How can an antibody grip a surface that offers few charged partners? The site on this target, an HTH cro/C1-type domain-containing protein, consisted largely of nonpolar side chains on helices and adjoining loops, mixed with a few polar groups and stretches of exposed backbone. A series of antibody Fv variants was ranked against it, each made from the running best and compared with it. All structures and binding effects described here came from computation, not measurement.

Target sequence: MMKSHPHPGELLREDVLLPLGIEVTDAAQRLGMSRTALSRVINGHAGISPDLAIRLERAGVSTARFWMALQTNYELSRAEQRGQPAVQRLQAA

Starting antibody: VH: QVQLVQSGAEVKKPGSSVKVSCKASGGSIVFMAISWVRQAPGQGLEYLGWIALNDGETKYNEKFKGRVTITADKSTSTAYMELSSLRSEDTAVYYCARTIVLLGRIISAFEYWGQGTMVTVSS VL: DVVMTQSPLSLPVTLGQPASISCRSSQSLLDSDGSTDLYWFQQRPGQSPRRLIYFVSNRDSGVPDRFSGSGSGTDFTLKISRVEAEDVGVYYCMQYRGNPLTFGQGTKLEIK

Predicted complex (target, then binder):
Amino acid sequence: MMKSHPHPGELLREDVLLPLGIEVTDAAQRLGMSRTALSRVINGHAGISPDLAIRLERAGVSTARFWMALQTNYELSRAEQRGQPAVQRLQAA
Amino acid sequence: QVQLVQSGAEVKKPGSSVKVSCKASGGSIVFMAISWVRQAPGQGLEYLGWIALNDGETKYNEKFKGRVTITADKSTSTAYMELSSLRSEDTAVYYCARTIVLLGRIISAFEYWGQGTMVTVSS
Amino acid sequence: DVVMTQSPLSLPVTLGQPASISCRSSQSLLDSDGSTDLYWFQQRPGQSPRRLIYFVSNRDSGVPDRFSGSGSGTDFTLKISRVEAEDVGVYYCMQYRGNPLTFGQGTKLEIK
């Protein structure tokens, strides 16, 4: 089955770093971050921050806005799956 | 981990059209594109074009523009290649293959291939 | 179009001996990001093509280390250090630096 809302960090690993043959240590160095910080992102334990999204854009990997949209869509999808309480309207009909 | 499954063999008459499907499973649709490549009997490989599954962006080999139409159904993760005005020299095995595209640019290509679809054009 | 020219087109090799396949492009394959967009594929008889090498010299997962790629600019080489029976097939180089992406003519490797 295809994931419609993958974790953006796992997407970065699977569809960018691996296909380009770039190891985590090298990628972290080029992105100006610690290997540990990048590892958490690409293993799904941390989200893509605006700083990382900008660095990905400057590194030639899509746009910062695209990465932030992926992160937003992922978080919204997970929140929808958890469900929400009954919510009352804030505006008159 | 990505798997590509193509539609079955076709026998067609000259002047007709053929539409071959390629269903992707595994991986993510976000950067996935499906490329089409053909191989005439005893011949080499020839690129036709690609379509990005997420947004429908296409790119064609100009040699085939006007005869090839590549489309996709995002909901089923399926790409289609339609070749019109068929001639006997269009007899070939047609392959789909996975390409990764960022901002309209190929960053990795052809790691995964479909099984191929034989298209025979004869009177 | 970028023309990819392979040599030789037919390569009979004694089992256990080395094989070498040349690929030349009509223009440089060096991209602005420092990568070189040159791939090698193997097609065994009756099978779909299989990617062996990406970016000149990187082996795909599961590709034996007897396969190696090298080269730069316009001249590239695929080497098999010790040919085995399972290596029979046609080998293609491919570029995607220029549009459209193009393949070499193929090199048919056979055991003599």

Residues are numbered sequentially along each chain, not by an antibody numbering scheme.

## Step 1: Heavy-chain Leu103Ile and light-chain Tyr54Phe

In the starting design, heavy-chain Leu103 in CDR-H3 rested against target Ser62, and light-chain Tyr54 in the framework lay against target Gly21. The sequence containing Leu103Ile and Tyr54Phe was predicted to bind the target far more loosely. No reliable pose emerged, so no new contacts could be read. One edit moved a side-chain branch and the other removed a hydroxyl, and this step could not separate their effects.

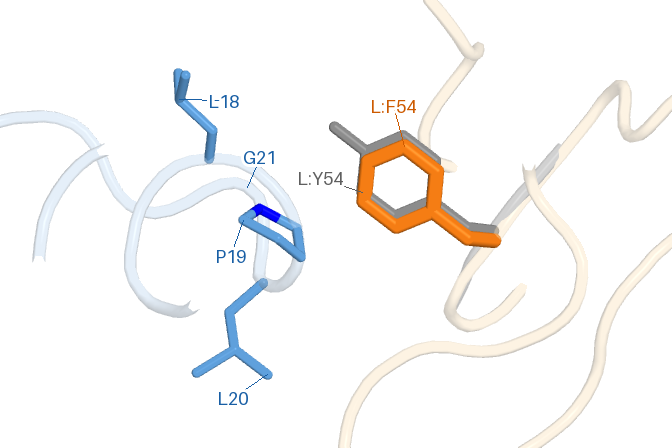
Light-chain Tyr54Phe is overlaid on the earlier pose near target Leu18 to Gly21, with the old side chain gray, the new one orange and target residues blue. These views use one predicted model apiece and draw its polar contacts as dashes; the text goes by what most predictions agree on, which may be fewer bonds.

## Step 2: Light-chain Tyr54Phe

Light-chain Tyr54Phe alone removed the hydroxyl from the ring that touched target Gly21. Predicted binding after this edit was much weaker, and the antibody could not be placed with confidence. The edit was thus sufficient for a large loss in the starting background. The contacts did not explain why, since the hydroxyl had shown no hydrogen bond to the target.

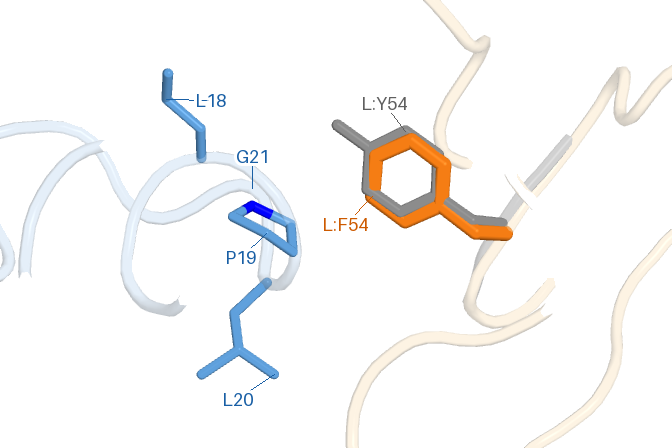
Light-chain Tyr54Phe is overlaid on the earlier pose beside target Pro19, Leu20 and Gly21.

## Step 3: Heavy-chain Phe31Val and Leu103Asp

Heavy-chain Phe31 in CDR-H1 nestled against target Leu11, Phe66 and Trp67, while heavy-chain Leu103 met target Ser62. When Phe31Val and Leu103Asp were applied, computed binding went down sharply, leaving no trustworthy pose. Shrinking the ring may have left a hydrophobic patch uncovered, and aspartate may have brought a charge that was costly to bury. Either or both could have been responsible.

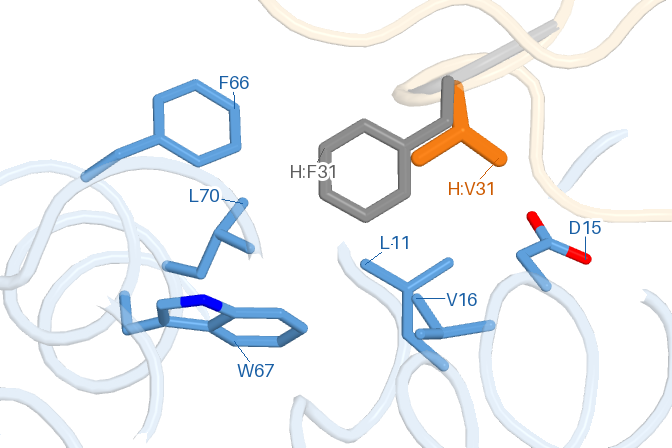
Heavy-chain Phe31Val is superimposed on the earlier pose among target Leu11, Phe66 and Trp67.

## Step 4: Heavy-chain Val30Met and light-chain Tyr54Thr

Heavy-chain Val30 in CDR-H1 sat among target Pro6, Leu11, Phe66 and Leu70, and light-chain Tyr54 covered target Gly21. Once the binder acquired Val30Met and Tyr54Thr, the modelled complex was far less stable, and its geometry was uncertain. Methionine might have been too long for the valine's niche, or threonine too small to replace a ring, but neither edit was tested alone.

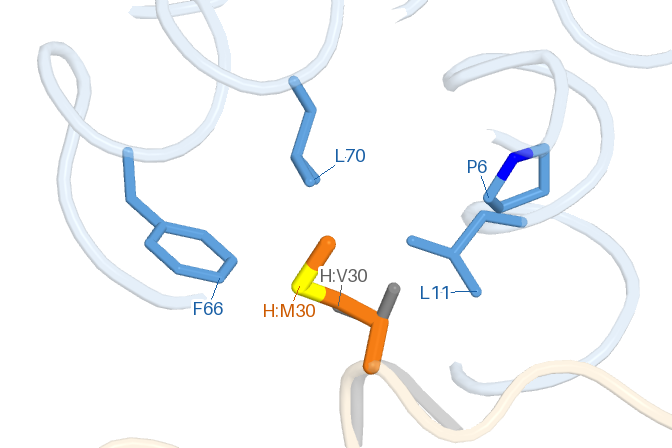
Heavy-chain Val30Met is set onto the earlier pose with target Pro6, Leu11, Phe66 and Leu70.

## Step 5: Heavy-chain Phe31Gly

Heavy-chain Phe31Gly removed the whole side chain that met target Leu11, Phe66 and Trp67. The sequence containing it was predicted to bind much more loosely, with no dependable pose. Loss of aromatic and hydrophobic packing was the likely cause, perhaps compounded by the flexibility that glycine gives a loop. The starting design remained the running best.

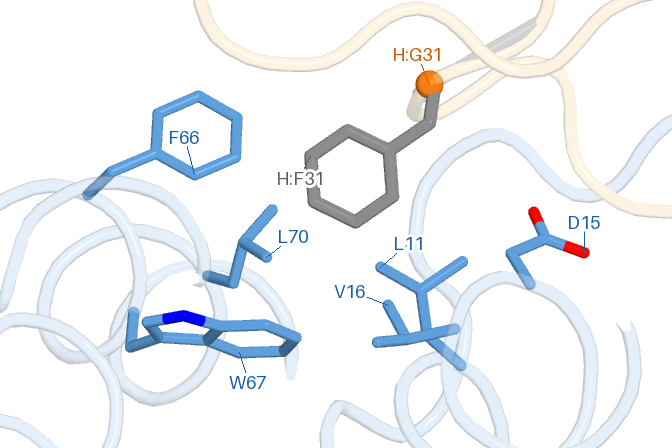
Heavy-chain Phe31Gly is overlaid on the earlier pose facing target Leu11, Phe66 and Trp67.

## Step 6: Light-chain Asn58Lys

Light-chain Asn58Lys replaced a CDR-L2 residue that had no steady contact with the target. Predicted binding after the edit was stronger, and the variant became the running best. Lys58 formed hydrogen bonds to the backbone of target Leu20 and Gly21, and heavy-chain Ser108 gained one to the backbone of target Pro19.

At this spot a target helix gave way to a loop. Carbonyls at the end of a helix often lack partners within it, and the long, positively charged lysine probably reached oxygens that asparagine could not.

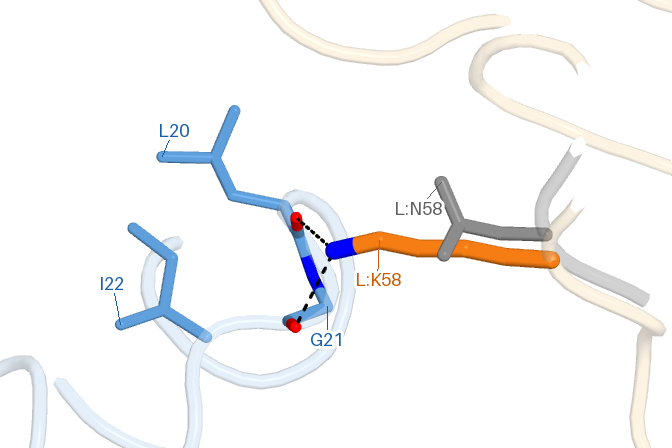
Light-chain Asn58Lys is shown with target Leu20, Gly21 and Ile22.

## Step 7: Heavy-chain Leu102Ile

Heavy-chain Leu102 in CDR-H3 leaned on target Val61. When Leu102Ile was applied, computed binding went up, and the edit joined light-chain Lys58 in the running best. Ile102 touched both Val61 and Ser62 of the target, although heavy-chain Phe31 lost a contact with target Val16. Isoleucine matches leucine in size but branches nearer the backbone, a shape that apparently fitted this target loop better.

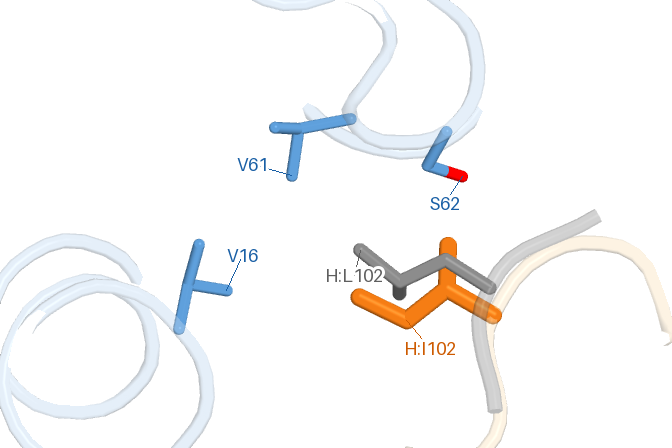
Heavy-chain Leu102Ile is shown with target Val16, Val61 and Ser62.

## Step 8: Heavy-chain Ile29Leu and Ser108Met

Heavy-chain Ile29 in CDR-H1 touched target Met2, while heavy-chain Ser108 in CDR-H3 lay against target Pro19 and hydrogen-bonded to its backbone. With Ile29Leu and Ser108Met in the binder, the modelled complex was much less stable.

Leu29 kept the Met2 contact and added a backbone-to-backbone hydrogen bond with target Lys3. Met108 still touched Pro19 but made no hydrogen bond, and light-chain Tyr54 lost its contact with target Gly21. Replacing a small hydroxyl-bearing residue with a bulkier one may have disturbed this region, though the edits were not separated. A new hydrogen bond was evidently no guarantee of a better design.

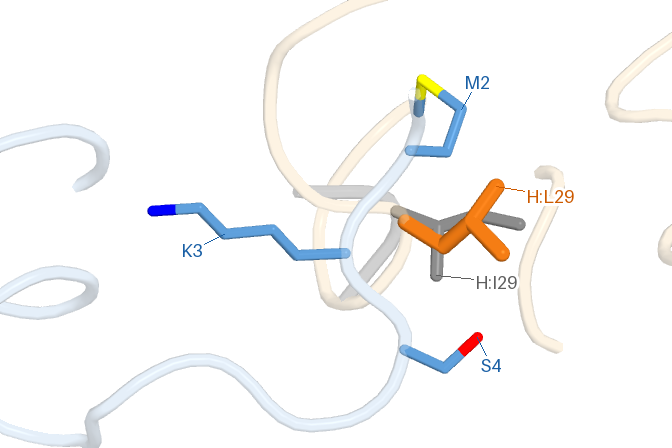
Heavy-chain Ile29Leu appears beside target Met2, Lys3 and Ser4.

## Step 9: Heavy-chain Ile29Thr

Heavy-chain Ile29Thr put a smaller, more polar residue where isoleucine had met target Met2. The sequence containing it was predicted to bind more loosely. Thr29 still reached Met2, so the difference probably lay in the quality of the contact, with less nonpolar surface offered to the methionine.

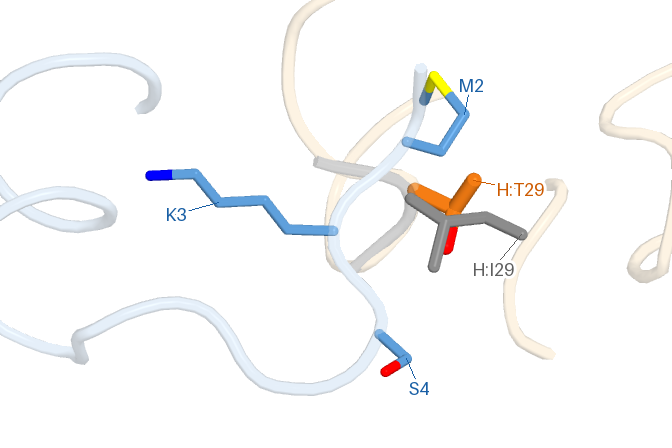
Heavy-chain Ile29Thr appears beside target Met2, Lys3 and Ser4.

## Step 10: Heavy-chain Ile100Tyr

In the running best, heavy-chain Ile100 in CDR-H3 pressed against target Asp15. Predicted binding after Ile100Tyr was far weaker, and no convincing arrangement of the complex was found. The long, rigid tyrosine may have lacked room against the target helix.

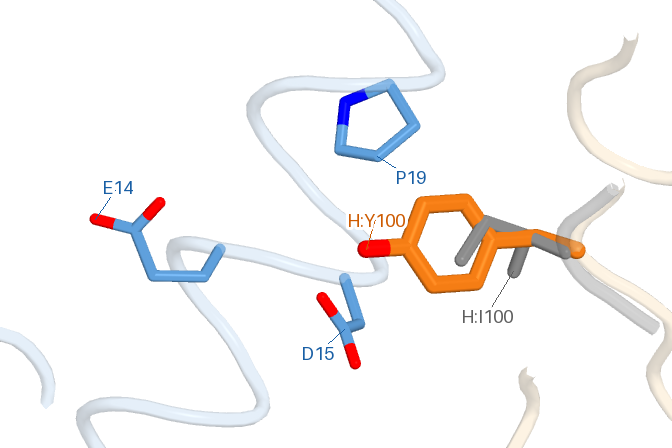
Heavy-chain Ile100Tyr is superimposed on the earlier pose near target Glu14, Asp15 and Pro19.

## Step 11: Light-chain Asp37Asn and Tyr54Phe

Light-chain Asp37 in CDR-L1 had no lasting target contact, and light-chain Tyr54 lay on target Gly21. When Asp37Asn and Tyr54Phe were applied together, computed binding went up, and both entered the running best. Asn37 likewise made no lasting contact and Phe54 still lay on Gly21, so the contacts did not explain the gain.

The contrast with step 2 was instructive, because Tyr54Phe alone had been very costly there. Removing the negative charge at position 37, or the presence of light-chain Lys58 and heavy-chain Ile102, may have changed what the position tolerated. Neither new edit could be credited on its own.

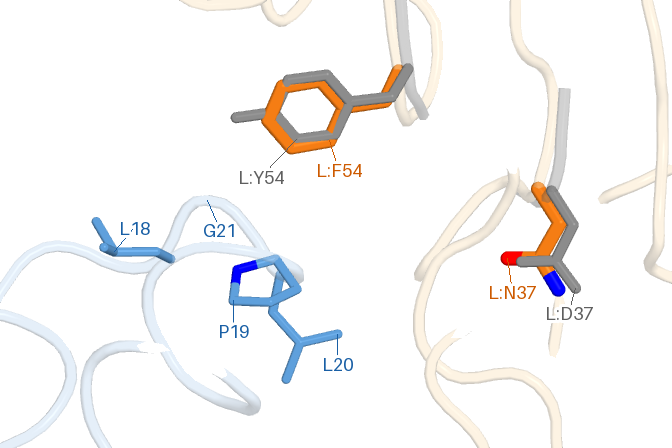
Light-chain Tyr54Phe and Asp37Asn are shown with target Leu18 to Gly21.

## Step 12: Heavy-chain Ile102Leu and light-chain Phe54Ile

Heavy-chain Ile102 touched target Val61 and Ser62, and light-chain Phe54 covered target Gly21. Once the binder acquired Ile102Leu and Phe54Ile, the modelled complex was far less stable.

Leu102 met target Val16 and Val61, while Ile54 only grazed target Pro19. Heavy-chain Ile100 lost its packing against Pro19, heavy-chain Ser108 its hydrogen bond to that residue, and light-chain Lys58 its bond to target Leu20. The reversal of step 7 probably contributed. So might the missing ring, since a flat face can lie closely over glycine and may have steadied the neighboring bonds.

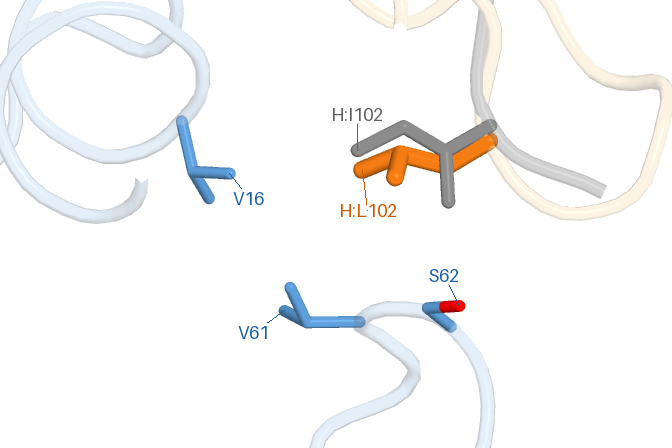
Heavy-chain Ile102Leu is shown with target Val16, Val61 and Ser62.

## Step 13: Light-chain Tyr96Ser

Light-chain Tyr96Ser removed a CDR-L3 ring that made no consistent contact with the target. The sequence containing it was predicted to bind more loosely. Ser96 made none either, leaving no direct explanation. The tyrosine may have helped support the antibody's own loops.

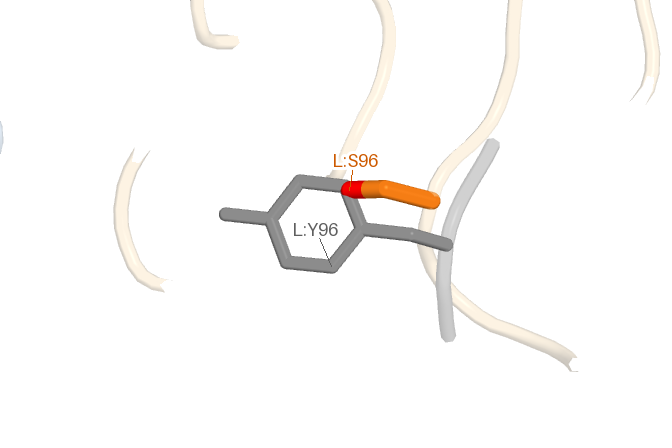
Light-chain Tyr96Ser is shown with no target residue close enough to draw.

## Step 14: Heavy-chain Phe31Gln

Heavy-chain Phe31 now contacted target Ser62 as well as Leu11, Phe66 and Trp67. Predicted binding after Phe31Gln was much weaker, and the pose could not be trusted. Glutamine retained some bulk, but its polar amide was presumably a poor partner for this oily cluster. The result agreed with those for glycine and, less directly, valine in suggesting a need for a large nonpolar side chain.

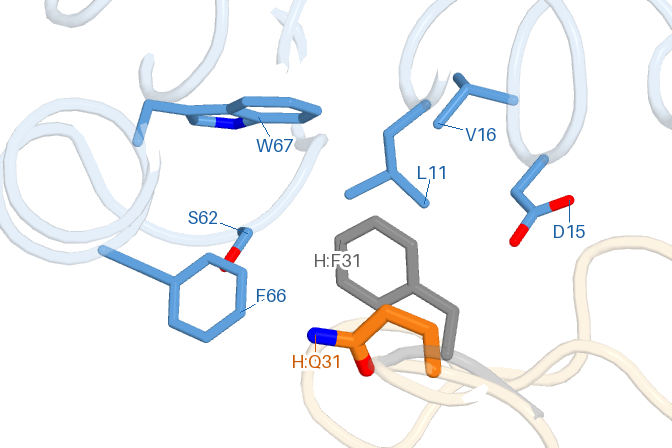
Heavy-chain Phe31Gln is set onto the earlier pose among target Leu11, Ser62, Phe66 and Trp67.

## Step 15: Heavy-chain Leu103Met

Heavy-chain Leu103 still rested against target Ser62. When Leu103Met was applied, computed binding stayed roughly flat, and the running best kept leucine. Met103 reached target Thr63 as well as Ser62, but the cost of ordering a more flexible side chain may have offset the added contact.

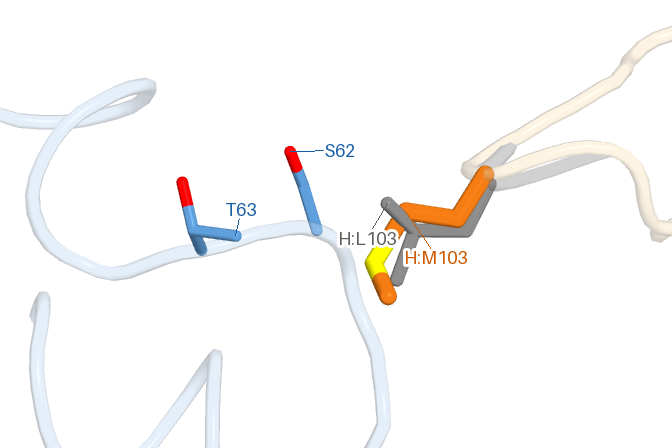
Heavy-chain Leu103Met appears next to target Ser62 and Thr63.

## Step 16: Heavy-chain Gly27Met

Heavy-chain Gly27 in CDR-H1 lightly brushed target Met1, Met2 and Lys3. With Gly27Met in the binder, the modelled complex was much less stable. Met27 found no steady target partner, and heavy-chain Met32 lost its contact with target Met2, although heavy-chain Arg98 gained a salt bridge to target Asp15. Glycine may have allowed a loop shape or close approach that methionine prevented.

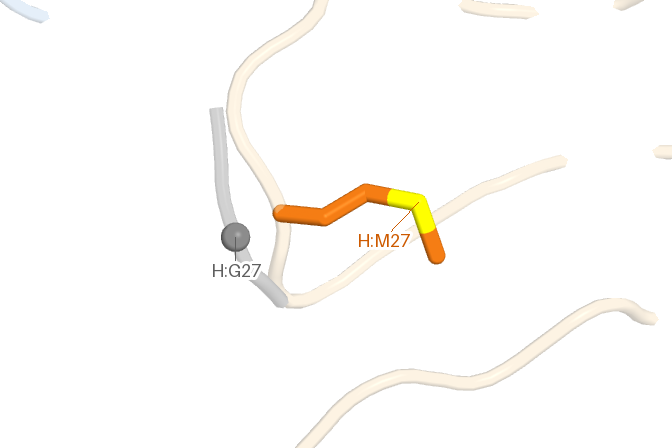
Heavy-chain Gly27Met is shown with no target residue near enough to include.

## The best design and what the target favored

The best design overall came from step 11. It carried heavy-chain Leu102Ile with light-chain Asp37Asn, Tyr54Phe and Asn58Lys, and was predicted to bind far better than the start.

Its sequence: VH: QVQLVQSGAEVKKPGSSVKVSCKASGGSIVFMAISWVRQAPGQGLEYLGWIALNDGETKYNEKFKGRVTITADKSTSTAYMELSSLRSEDTAVYYCARTIVILGRIISAFEYWGQGTMVTVSS VL: DVVMTQSPLSLPVTLGQPASISCRSSQSLLDSDGSTNLYWFQQRPGQSPRRLIFFVSKRDSGVPDRFSGSGSGTDFTLKISRVEAEDVGVYYCMQYRGNPLTFGQGTKLEIK

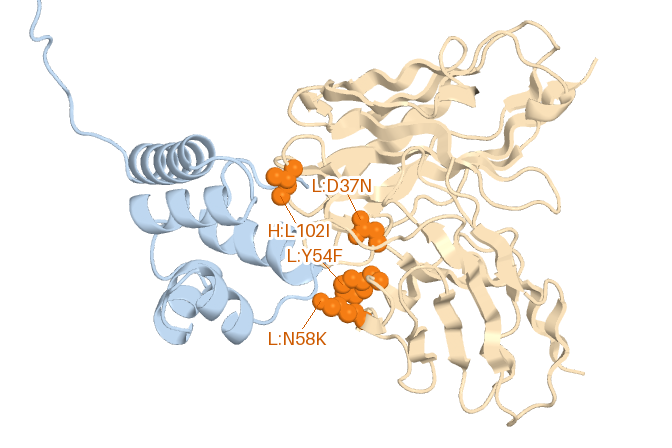
The whole final complex is shown with the target pale blue, the binder pale orange and side chains that differ from the start as orange spheres.

On the heavy chain, the predictions favored closely fitted nonpolar side chains. Aromatic Phe31 and compact Val30 together covered target Leu11, Phe66, Trp67 and Leu70, while Ile29 and Met32 met target Met2. In CDR-H3, Ile100 lay against target Asp15 and Pro19, and Ile107 against target Leu20. At the target's Val61 and Ser62, position 102 preferred isoleucine to leucine, while position 103 accepted leucine or methionine.

Around target Pro19 to Gly21, the predictions favored hydrogen-bond donors able to reach the backbone: a short serine at heavy-chain 108 and a long lysine at light-chain 58. Beside them, the rings of light-chain Phe54 and Phe55 covered target Gly21 and Leu20, though phenylalanine at 54 was favorable only in company with the other retained edits.

The predictions argued against small or polar replacements for heavy-chain Phe31 and Ile29, and against added bulk at heavy-chain Ile100 and Gly27. They also favored keeping light-chain Tyr96, a reminder that a residue could matter without steadily touching the target.